Substitutions in a minibinder against a beta-hydroxyacyl-ACP dehydratase

A binder for this site on the beta-hydroxyacyl-ACP dehydratase of Phycisphaerae faces a problem of mixed chemistry. Nonpolar side chains lie beside carboxylates and exposed backbone, and covering a polar group costs it its water, a loss usually repaid only by a well-placed partner. The starting design was an 83-residue minibinder that met this surface with its first and third helices. All structures and changes in binding described here were computed, and none was measured.

Target sequence: MPPAFLFDLGSIDLNTVLFGPEEIRLSNPQRGDMEHLNAIVWSDPTKGRILGYKDVKADEFWVPGHIPGRPLFPGVLMIEAAAQLACFYTKRYEGWQGFIGFGGANDIRFRQAVTPGKRLYMLAEKQWARHKRIESKVQGIVDGQLAFEATIVGTQM

Starting design: SGLTPAEVKALERALLMRSINVRDLYMFASQAGDKKGAKKYAKQLRKRIKEAKKFLKKFPDSYAINFILAAMISVIENYEASQ

Backbone model:
């Protein structure tokens, strides 16, 4: 059986932009080559849930080198994109201040390639938060199908 | 003086790209059950980790290299625990 999504998307208008890049940049420090979160679509902070996306573009820095002649969005950058979503959630809805660093990822599974031209929707669901650490389960979805999933930890610095 | 900001950025990008490439090759081998490939790429990851630490001694505020270093360390720790 394919794994279930972290939460149901059927009641969410995926065309809505709740927060755009300007608002994301107020919360998240990533810029330039490392900016991988383009919109927040929906959130339910009472359940620790947030949905956003990255538009994967052909002119990104990794395209010539990963993989020459066959651009594939790198798995580690999918994880970073999901971490940026969890960071936005944490600062906006948990009230954390300052820099939140990437503390690691576990239970990583890549299920399909993501190519330029695709919109990568990302789900994040907070599992716990305590003493400068927050853990989230994350999933990435392209064309209605899981592309990756992981568990990530952010650390307040 | 030493390197220009543009030269530092070019070095950062090059290190970031070769680290991304090796980490993704490791993850693909590991998920496919290719133990020989996973061992080969874990060895290469240890080299990238050393390079990232050296870069950060000179440029400690590089977001990209701090991120990729943490991501490579996370993977290597899992590999070593599985041995």
């Amino acid at each position: 059986m394919p794994p279930a999504f972290l939460f149901d998307l059927g009641s969410i208008d995926l065309n809505t932009v709740l927060f755009g890049p300007e608002e994301i940049r107020l919360s998240n420090p990533q810029r330039g080559d490392m900016e991988h979160l383009n919109a927040i679509v929906w959130s339910d902070p009472t359940k620790g849930r947030i949905l956003g996306y990255k538009d994967v573009k052909a002119d990104e820095f990794w395209v010539p080198g990963h993989i020459p002649g066959r651009p594939l969005f790198p798995g580690v950058l999918m994880i970073e994109a999901a971490a940026q979503l969890a960071c936005f959630y944490t600062k906006r809805y948990e009230g954390w201040q300052g820099f939140i660093g990437f503390g690691g990822a576990n239970d990583i599974r890549f299920r399909q390639a993501v190519t330029p031209g695709k919109r990568l929707y990302m789900l994040a669901e907070k599992q716990w938060a305590r003493h400068k650490r927050i853990e989230s389960k994350v999933q990435g979805i392209v064309d209605g199908q899981l592309a990756f999933e992981a568990t990530i930890v952010g650390t307040q610095m | 003086s030493g390197l220009t900001p543009a030269e530092v950025k070019a070095l950062e990008r090059a290190l970031l790209m070769r680290s991304i490439n090796v980490r993704d090759l490791y993850m693909f081998a590991s998920q496919a059950g290719d133990k020989k490939g996973a061992k080969k790429y874990a060895k290469q990851l240890r080299k990238r980790i050393k390079e990232a630490k050296k870069f950060l001694k000179k440029f400690p505020d590089s977001y990209a290299i701090n991120f990729i270093l943490a991501a490579m360390i996370s993977v290597i720790e899992n590999y070593e625990a599985s041995q």

The first design combined Q31E and F67G. The binder's Gln31 had rested against the target's Arg109 and hydrogen-bonded to the backbone of Phe110, while its Phe67 had packed among the target's Met34, Val76, Glu80 and Phe102. Relative to the starting design, the pair made the predicted interaction much weaker. No reliable binding mode emerged. Losing the ring probably left a cavity, although the new charge at position 31 may have contributed.

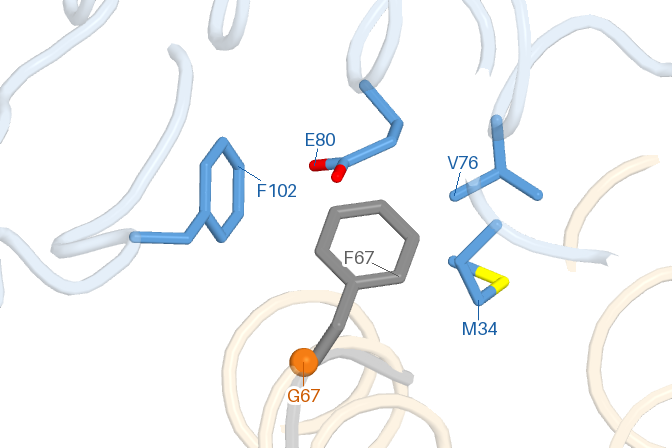
F67G overlaid on the earlier pose by target Met34, Val76, Glu80 and Phe102, with the old side chain gray, the new orange and target residues blue. These views use one predicted model apiece and draw its polar contacts as dashes; only those that persist from model to model count as bonds in the text.

N21E altered a first-helix asparagine that only grazed the target's Gly65 and His66. The N21E form was predicted to perform far worse than the starting design. The glutamate found no lasting partner, and the contacts did not explain so large a loss.

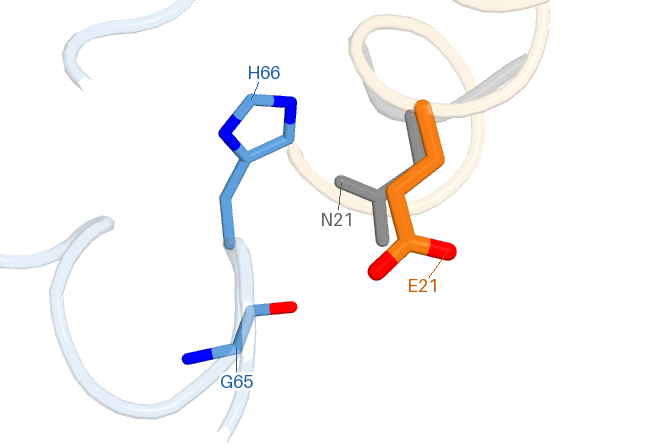
N21E beside target Gly65 and His66.

M17G came with I68K. The binder's Met17 had lain against the target's Phe61, Trp62 and Gly65, and its Ile68 against Val76. Modelling indicated that the pair greatly weakened the interface, and the binder could not be placed with confidence. Either could have been responsible, since glycine removes packing and destabilizes helices, while lysine brings charge to a nonpolar contact.

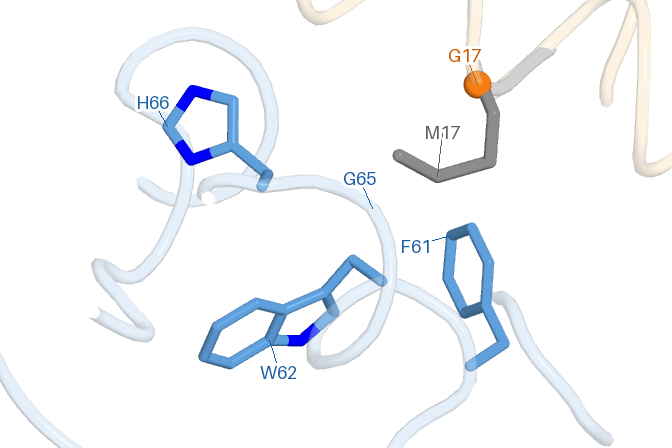
M17G overlaid on the earlier pose by target Phe61, Trp62, Gly65 and His66.

F67M and A70G changed the third helix, replacing the ring that lay among the target's Met34, Val76, Glu80 and Phe102 and an alanine that brushed Phe102. Together they made the computed interaction much weaker than at the start. Of the ring's partners, methionine kept only Glu80, while glycine still brushed Phe102. The binder's Arg13 gained packing on the target's Phe61, but its Lys9 lost a salt bridge to Asp33. A flexible chain probably filled the space poorly, though the glycine may also have loosened the helix.

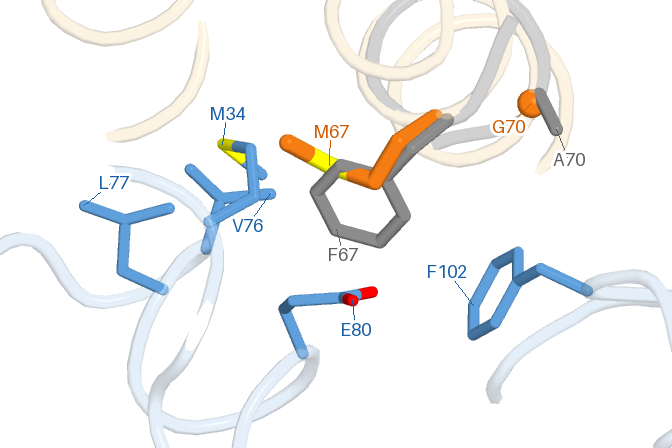
F67M and A70G among target Met34, Val76, Leu77, Glu80 and Phe102.

F67Y, made alone, added a hydroxyl to the same ring. This form was predicted to perform far worse than the starting design, and its placement was uncertain. With the glycine and methionine variants, it suggested a snug, largely nonpolar pocket that needed filling but had no room or suitable partner for a hydroxyl.

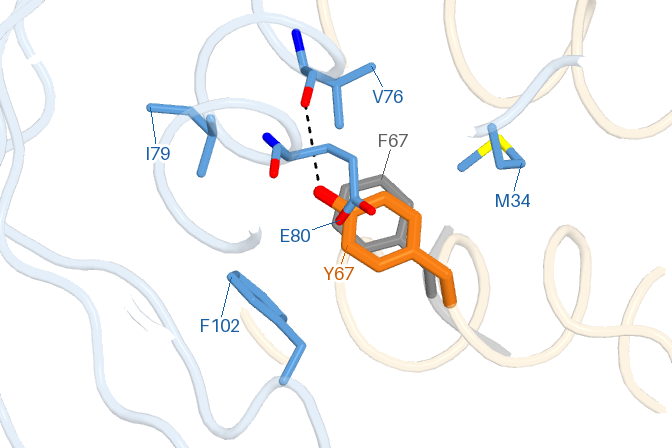
F67Y among target Met34, Val76, Ile79, Glu80 and Phe102.

I68V shortened the binder's contact with the target's Val76, and the accompanying S74Q lengthened a serine that hydrogen-bonded to the backbone of Ala105. In the model, the pair sharply weakened the interface. Valine made no consistent contact. Glutamine kept the backbone bond, packed on the target's Gly104 and Ala105 and bonded to Asn106, while the binder's Met17 reached His66. The lost nonpolar contact may have outweighed these additions, but neither substitution was tested alone.

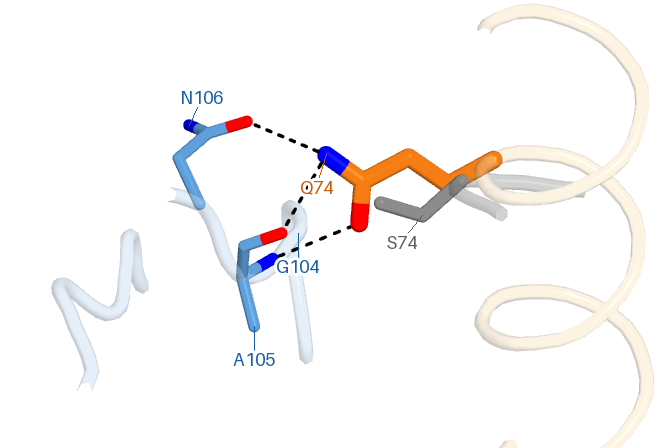
S74Q beside target Gly104, Ala105 and Asn106.

Y63R replaced a third-helix tyrosine that hydrogen-bonded to the target's Gln30 and Glu80 and packed against both, as well as Met34 and Phe99. It made the predicted interaction much weaker than that of the starting design, leaving no dependable pose. Arginine could in principle pair with Glu80, but presumably could not reproduce the fit of a rigid ring with a polar tip.

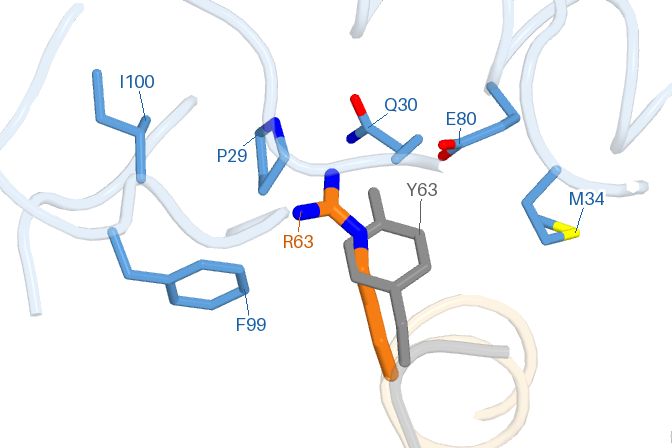
Y63R among target Pro29, Gln30, Met34, Glu80, Phe99 and Ile100.

Y63P put proline in place of the same tyrosine. The proline form was also expected to bind far worse than the starting design, and no convincing complex was obtained. Proline offered neither the aromatic surface nor the hydroxyl, and may have distorted the helix.

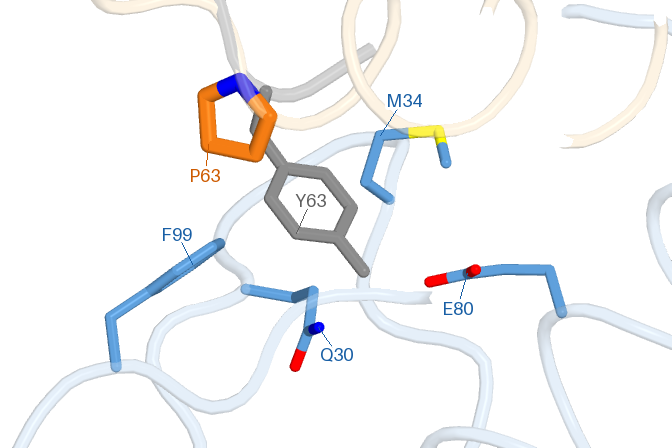
Y63P among target Gln30, Met34, Glu80 and Phe99.

L16A trimmed a leucine lying on the target's Phe61, while A70L enlarged the alanine that skimmed Phe102. The calculation indicated a greatly weakened interface, without a trustworthy pose. A gap at the first position or crowding at the second could each have accounted for this.

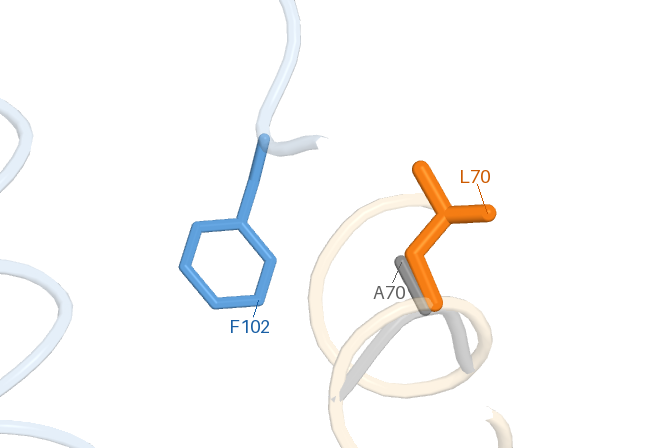
A70L overlaid on the earlier pose by target Phe102.

M17D changed only the methionine that covered the target's Phe61, Trp62 and Gly65. Relative to the starting design, it made the modelled interaction much weaker, and the binder's position was unresolved. Like glycine before it, aspartate lacked the long nonpolar chain that this aromatic patch appeared to need, and it added a charge that would be costly to bury.

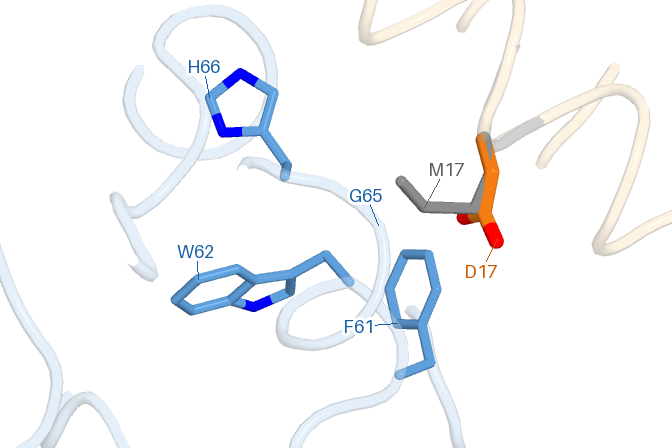
M17D overlaid on the earlier pose by target Phe61, Trp62, Gly65 and His66.

R13F and R23K replaced first-helix arginines, the former salt-bridged to the target's Asp33 and the latter lying against Val76. This form was predicted to perform far worse than the starting design and could not be positioned reliably. Losing the salt bridge seemed the likelier cause, although lysine also lacked arginine's flat packing surface.

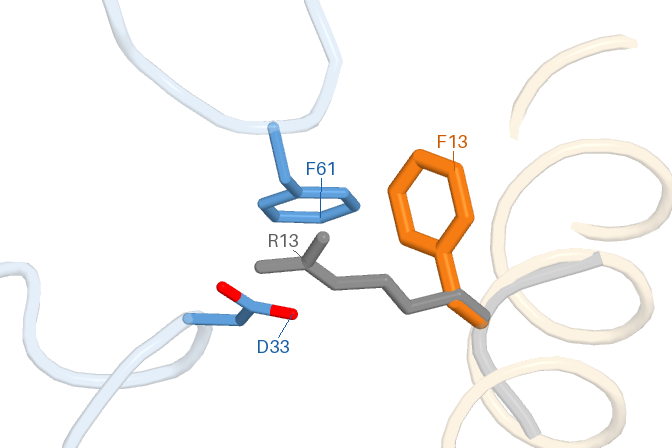
R13F overlaid on the earlier pose by target Asp33 and Phe61.

M27Y replaced a methionine that packed against the target's Ile108 and Phe110. Modelling left the interface about as strong as before, and the starting design was retained. Tyrosine kept that packing and hydrogen-bonded to the backbone of Ile108. The binder's Phe28 reached the target's Phe110 and its Asn78 bonded to the backbone of Ala105, but its Gln31 lost its hold on Arg109 and Phe110, and its Asp24 no longer packed on Pro74. Gains and losses apparently cancelled.

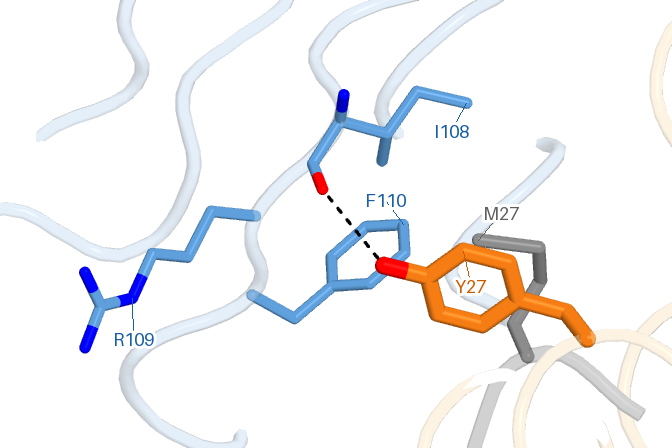
M27Y beside target Ile108, Arg109 and Phe110.

S30E was paired with N78Q. The binder's Ser30 had no regular contact with the target, and its Asn78 only grazed the target's Ala105 and Asn106. Relative to the starting design, the pair made the predicted interaction stronger, and this became the best design so far. Glu30 remained without a steady partner, whereas Gln78 hydrogen-bonded to the backbone of Ala105. The longer amide may have reached the strand more easily, but glutamate might also have helped by stabilizing its helix, so neither could be given the credit.

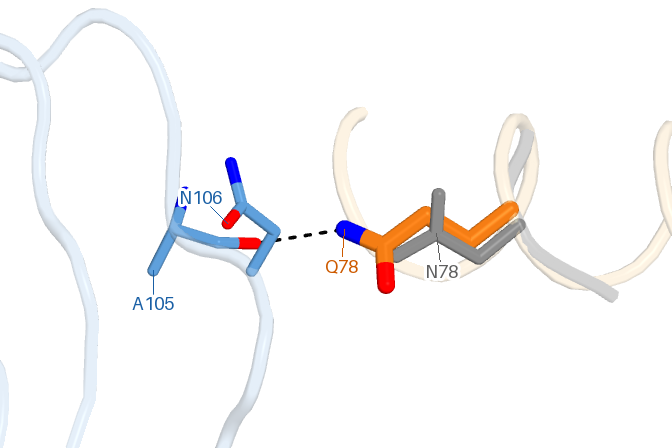
N78Q beside target Ala105 and Asn106.

On this new background, Q31W replaced the glutamine that met the target's Arg109 and the backbone of Phe110, and A71V enlarged an alanine packed against Phe102. The resulting form was predicted to perform far worse than the best design so far, with no secure pose. Both added bulk at existing contacts, so crowding at either was plausible, as was loss of the glutamine's hydrogen bond.

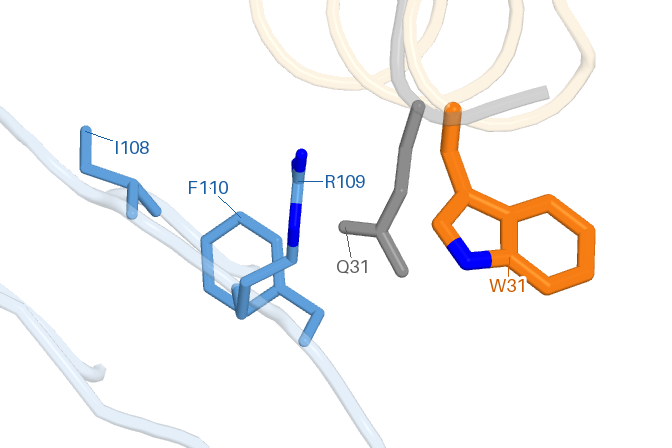
Q31W overlaid on the earlier pose by target Ile108, Arg109 and Phe110.

K9F and I68H replaced the lysine paired with the target's Asp33 and the isoleucine resting on Val76. The model indicated a much weaker interface than in the best design so far and gave no clear binding mode. Phenylalanine could not form the salt bridge, and histidine was probably a poor match for valine, but their effects could not be separated.

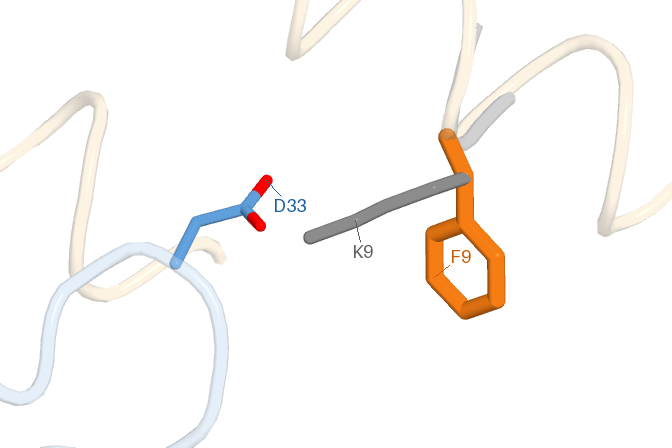
K9F overlaid on the earlier pose by target Asp33.

Y63F removed only the hydroxyl of the tyrosine that bonded to the target's Gln30 and Glu80. Relative to the best design so far, it made the computed interaction much weaker, and the pose became uncertain. Because the ring remained, the hydrogen bonds were the likely missing element, with Glu80 perhaps covered but unpartnered. Taken with arginine and proline, this suggested that the site needed ring and hydroxyl together.

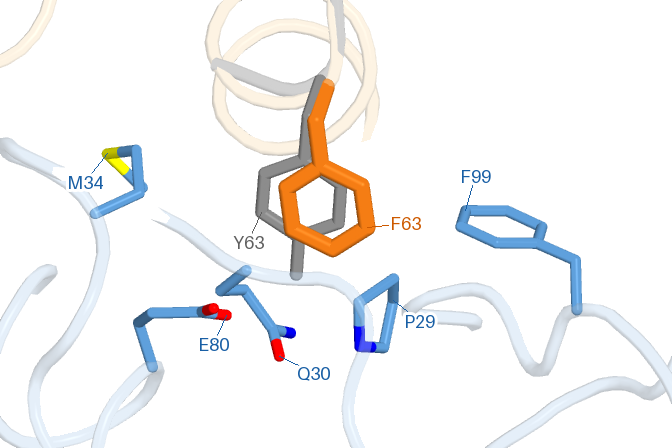
Y63F among target Pro29, Gln30, Met34, Glu80, Phe99 and Ile100.

R23Y replaced the arginine lying against the target's Val76. The tyrosine form was predicted to perform better than the best design so far and took its place, carrying S30E and N78Q forward. Tyr23 packed on the target's Ile79 as well as Val76, while the binder's Ala70 settled against Phe102 and its Gln78 against Asn106. A broad, uncharged ring probably suited these aliphatic residues better than a charged chain did.

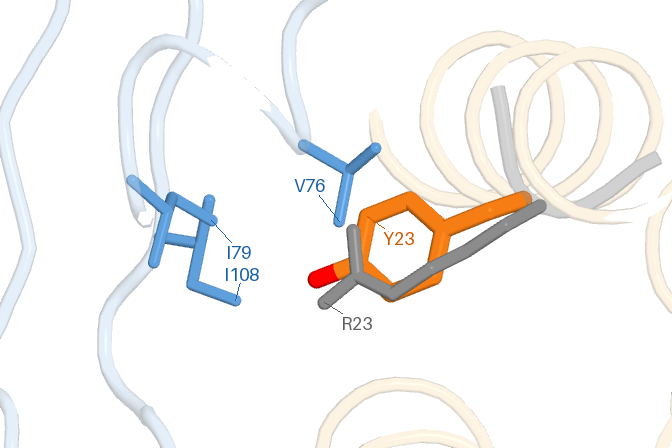
R23Y beside target Val76, Ile79 and Ile108.

Q78H replaced the glutamine that now bonded to the backbone of the target's Ala105 and packed on Asn106. In the model, it left the strength of the interface roughly unchanged, and glutamine was kept. Histidine only brushed those residues, which suggested that the glutamine's contacts were dispensable in this background.

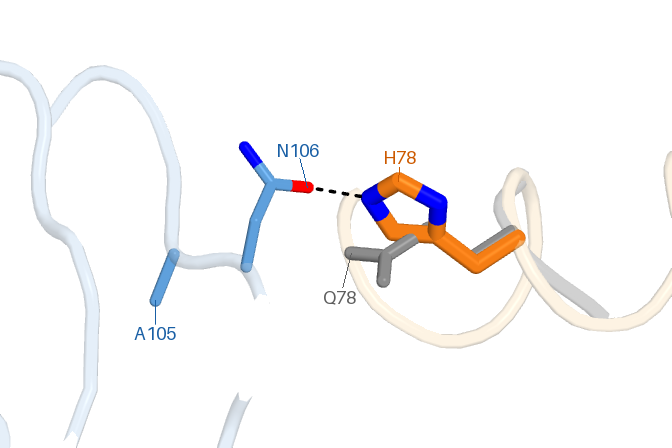
Q78H beside target Ala105 and Asn106.

The best design overall carried R23Y, S30E and N78Q. It was predicted to bind far better than the starting design, through a confidently modelled interface.

Final design: SGLTPAEVKALERALLMRSINVYDLYMFAEQAGDKKGAKKYAKQLRKRIKEAKKFLKKFPDSYAINFILAAMISVIEQYEASQ

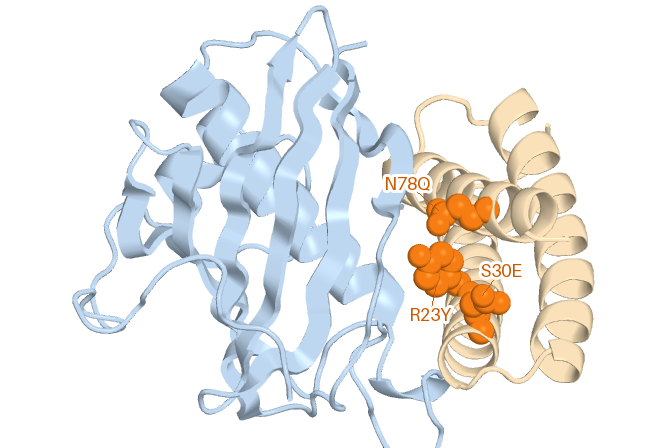
The final complex, with the target pale blue, the binder pale orange and side chains that differ from the start as orange spheres.

The predictions favored a binder with closely matched aromatic residues: Tyr63 with its hydroxyl bonded to the target's Gln30 and Glu80, Phe67 in the largely nonpolar pocket beside Met34 and Phe102, and Tyr23 over Val76 and Ile79. They also favored a long nonpolar chain at position 17 against the target's Phe61 and Trp62. Evidence from paired substitutions more tentatively supported keeping the binder's Leu16 and Ile68 for packing, Lys9 and Arg13 opposite the target's Asp33, Gln31 against the backbone of Phe110, and alanines at 70 and 71. The binder's Ile20, on the target's Phe61, Pro74, Val76 and Leu77, and its Asp24, bonded to His66 and the backbone of Gly75 and Val76, sat centrally but were never varied. Position 27 accepted methionine or tyrosine, and position 78 glutamine or histidine, while Glu30 was supported only in company with Gln78. The predictions argued against acidic residues at 17 and 21, against shrinking the packed nonpolar side chains, and against exchanging phenylalanine and tyrosine at either 63 or 67.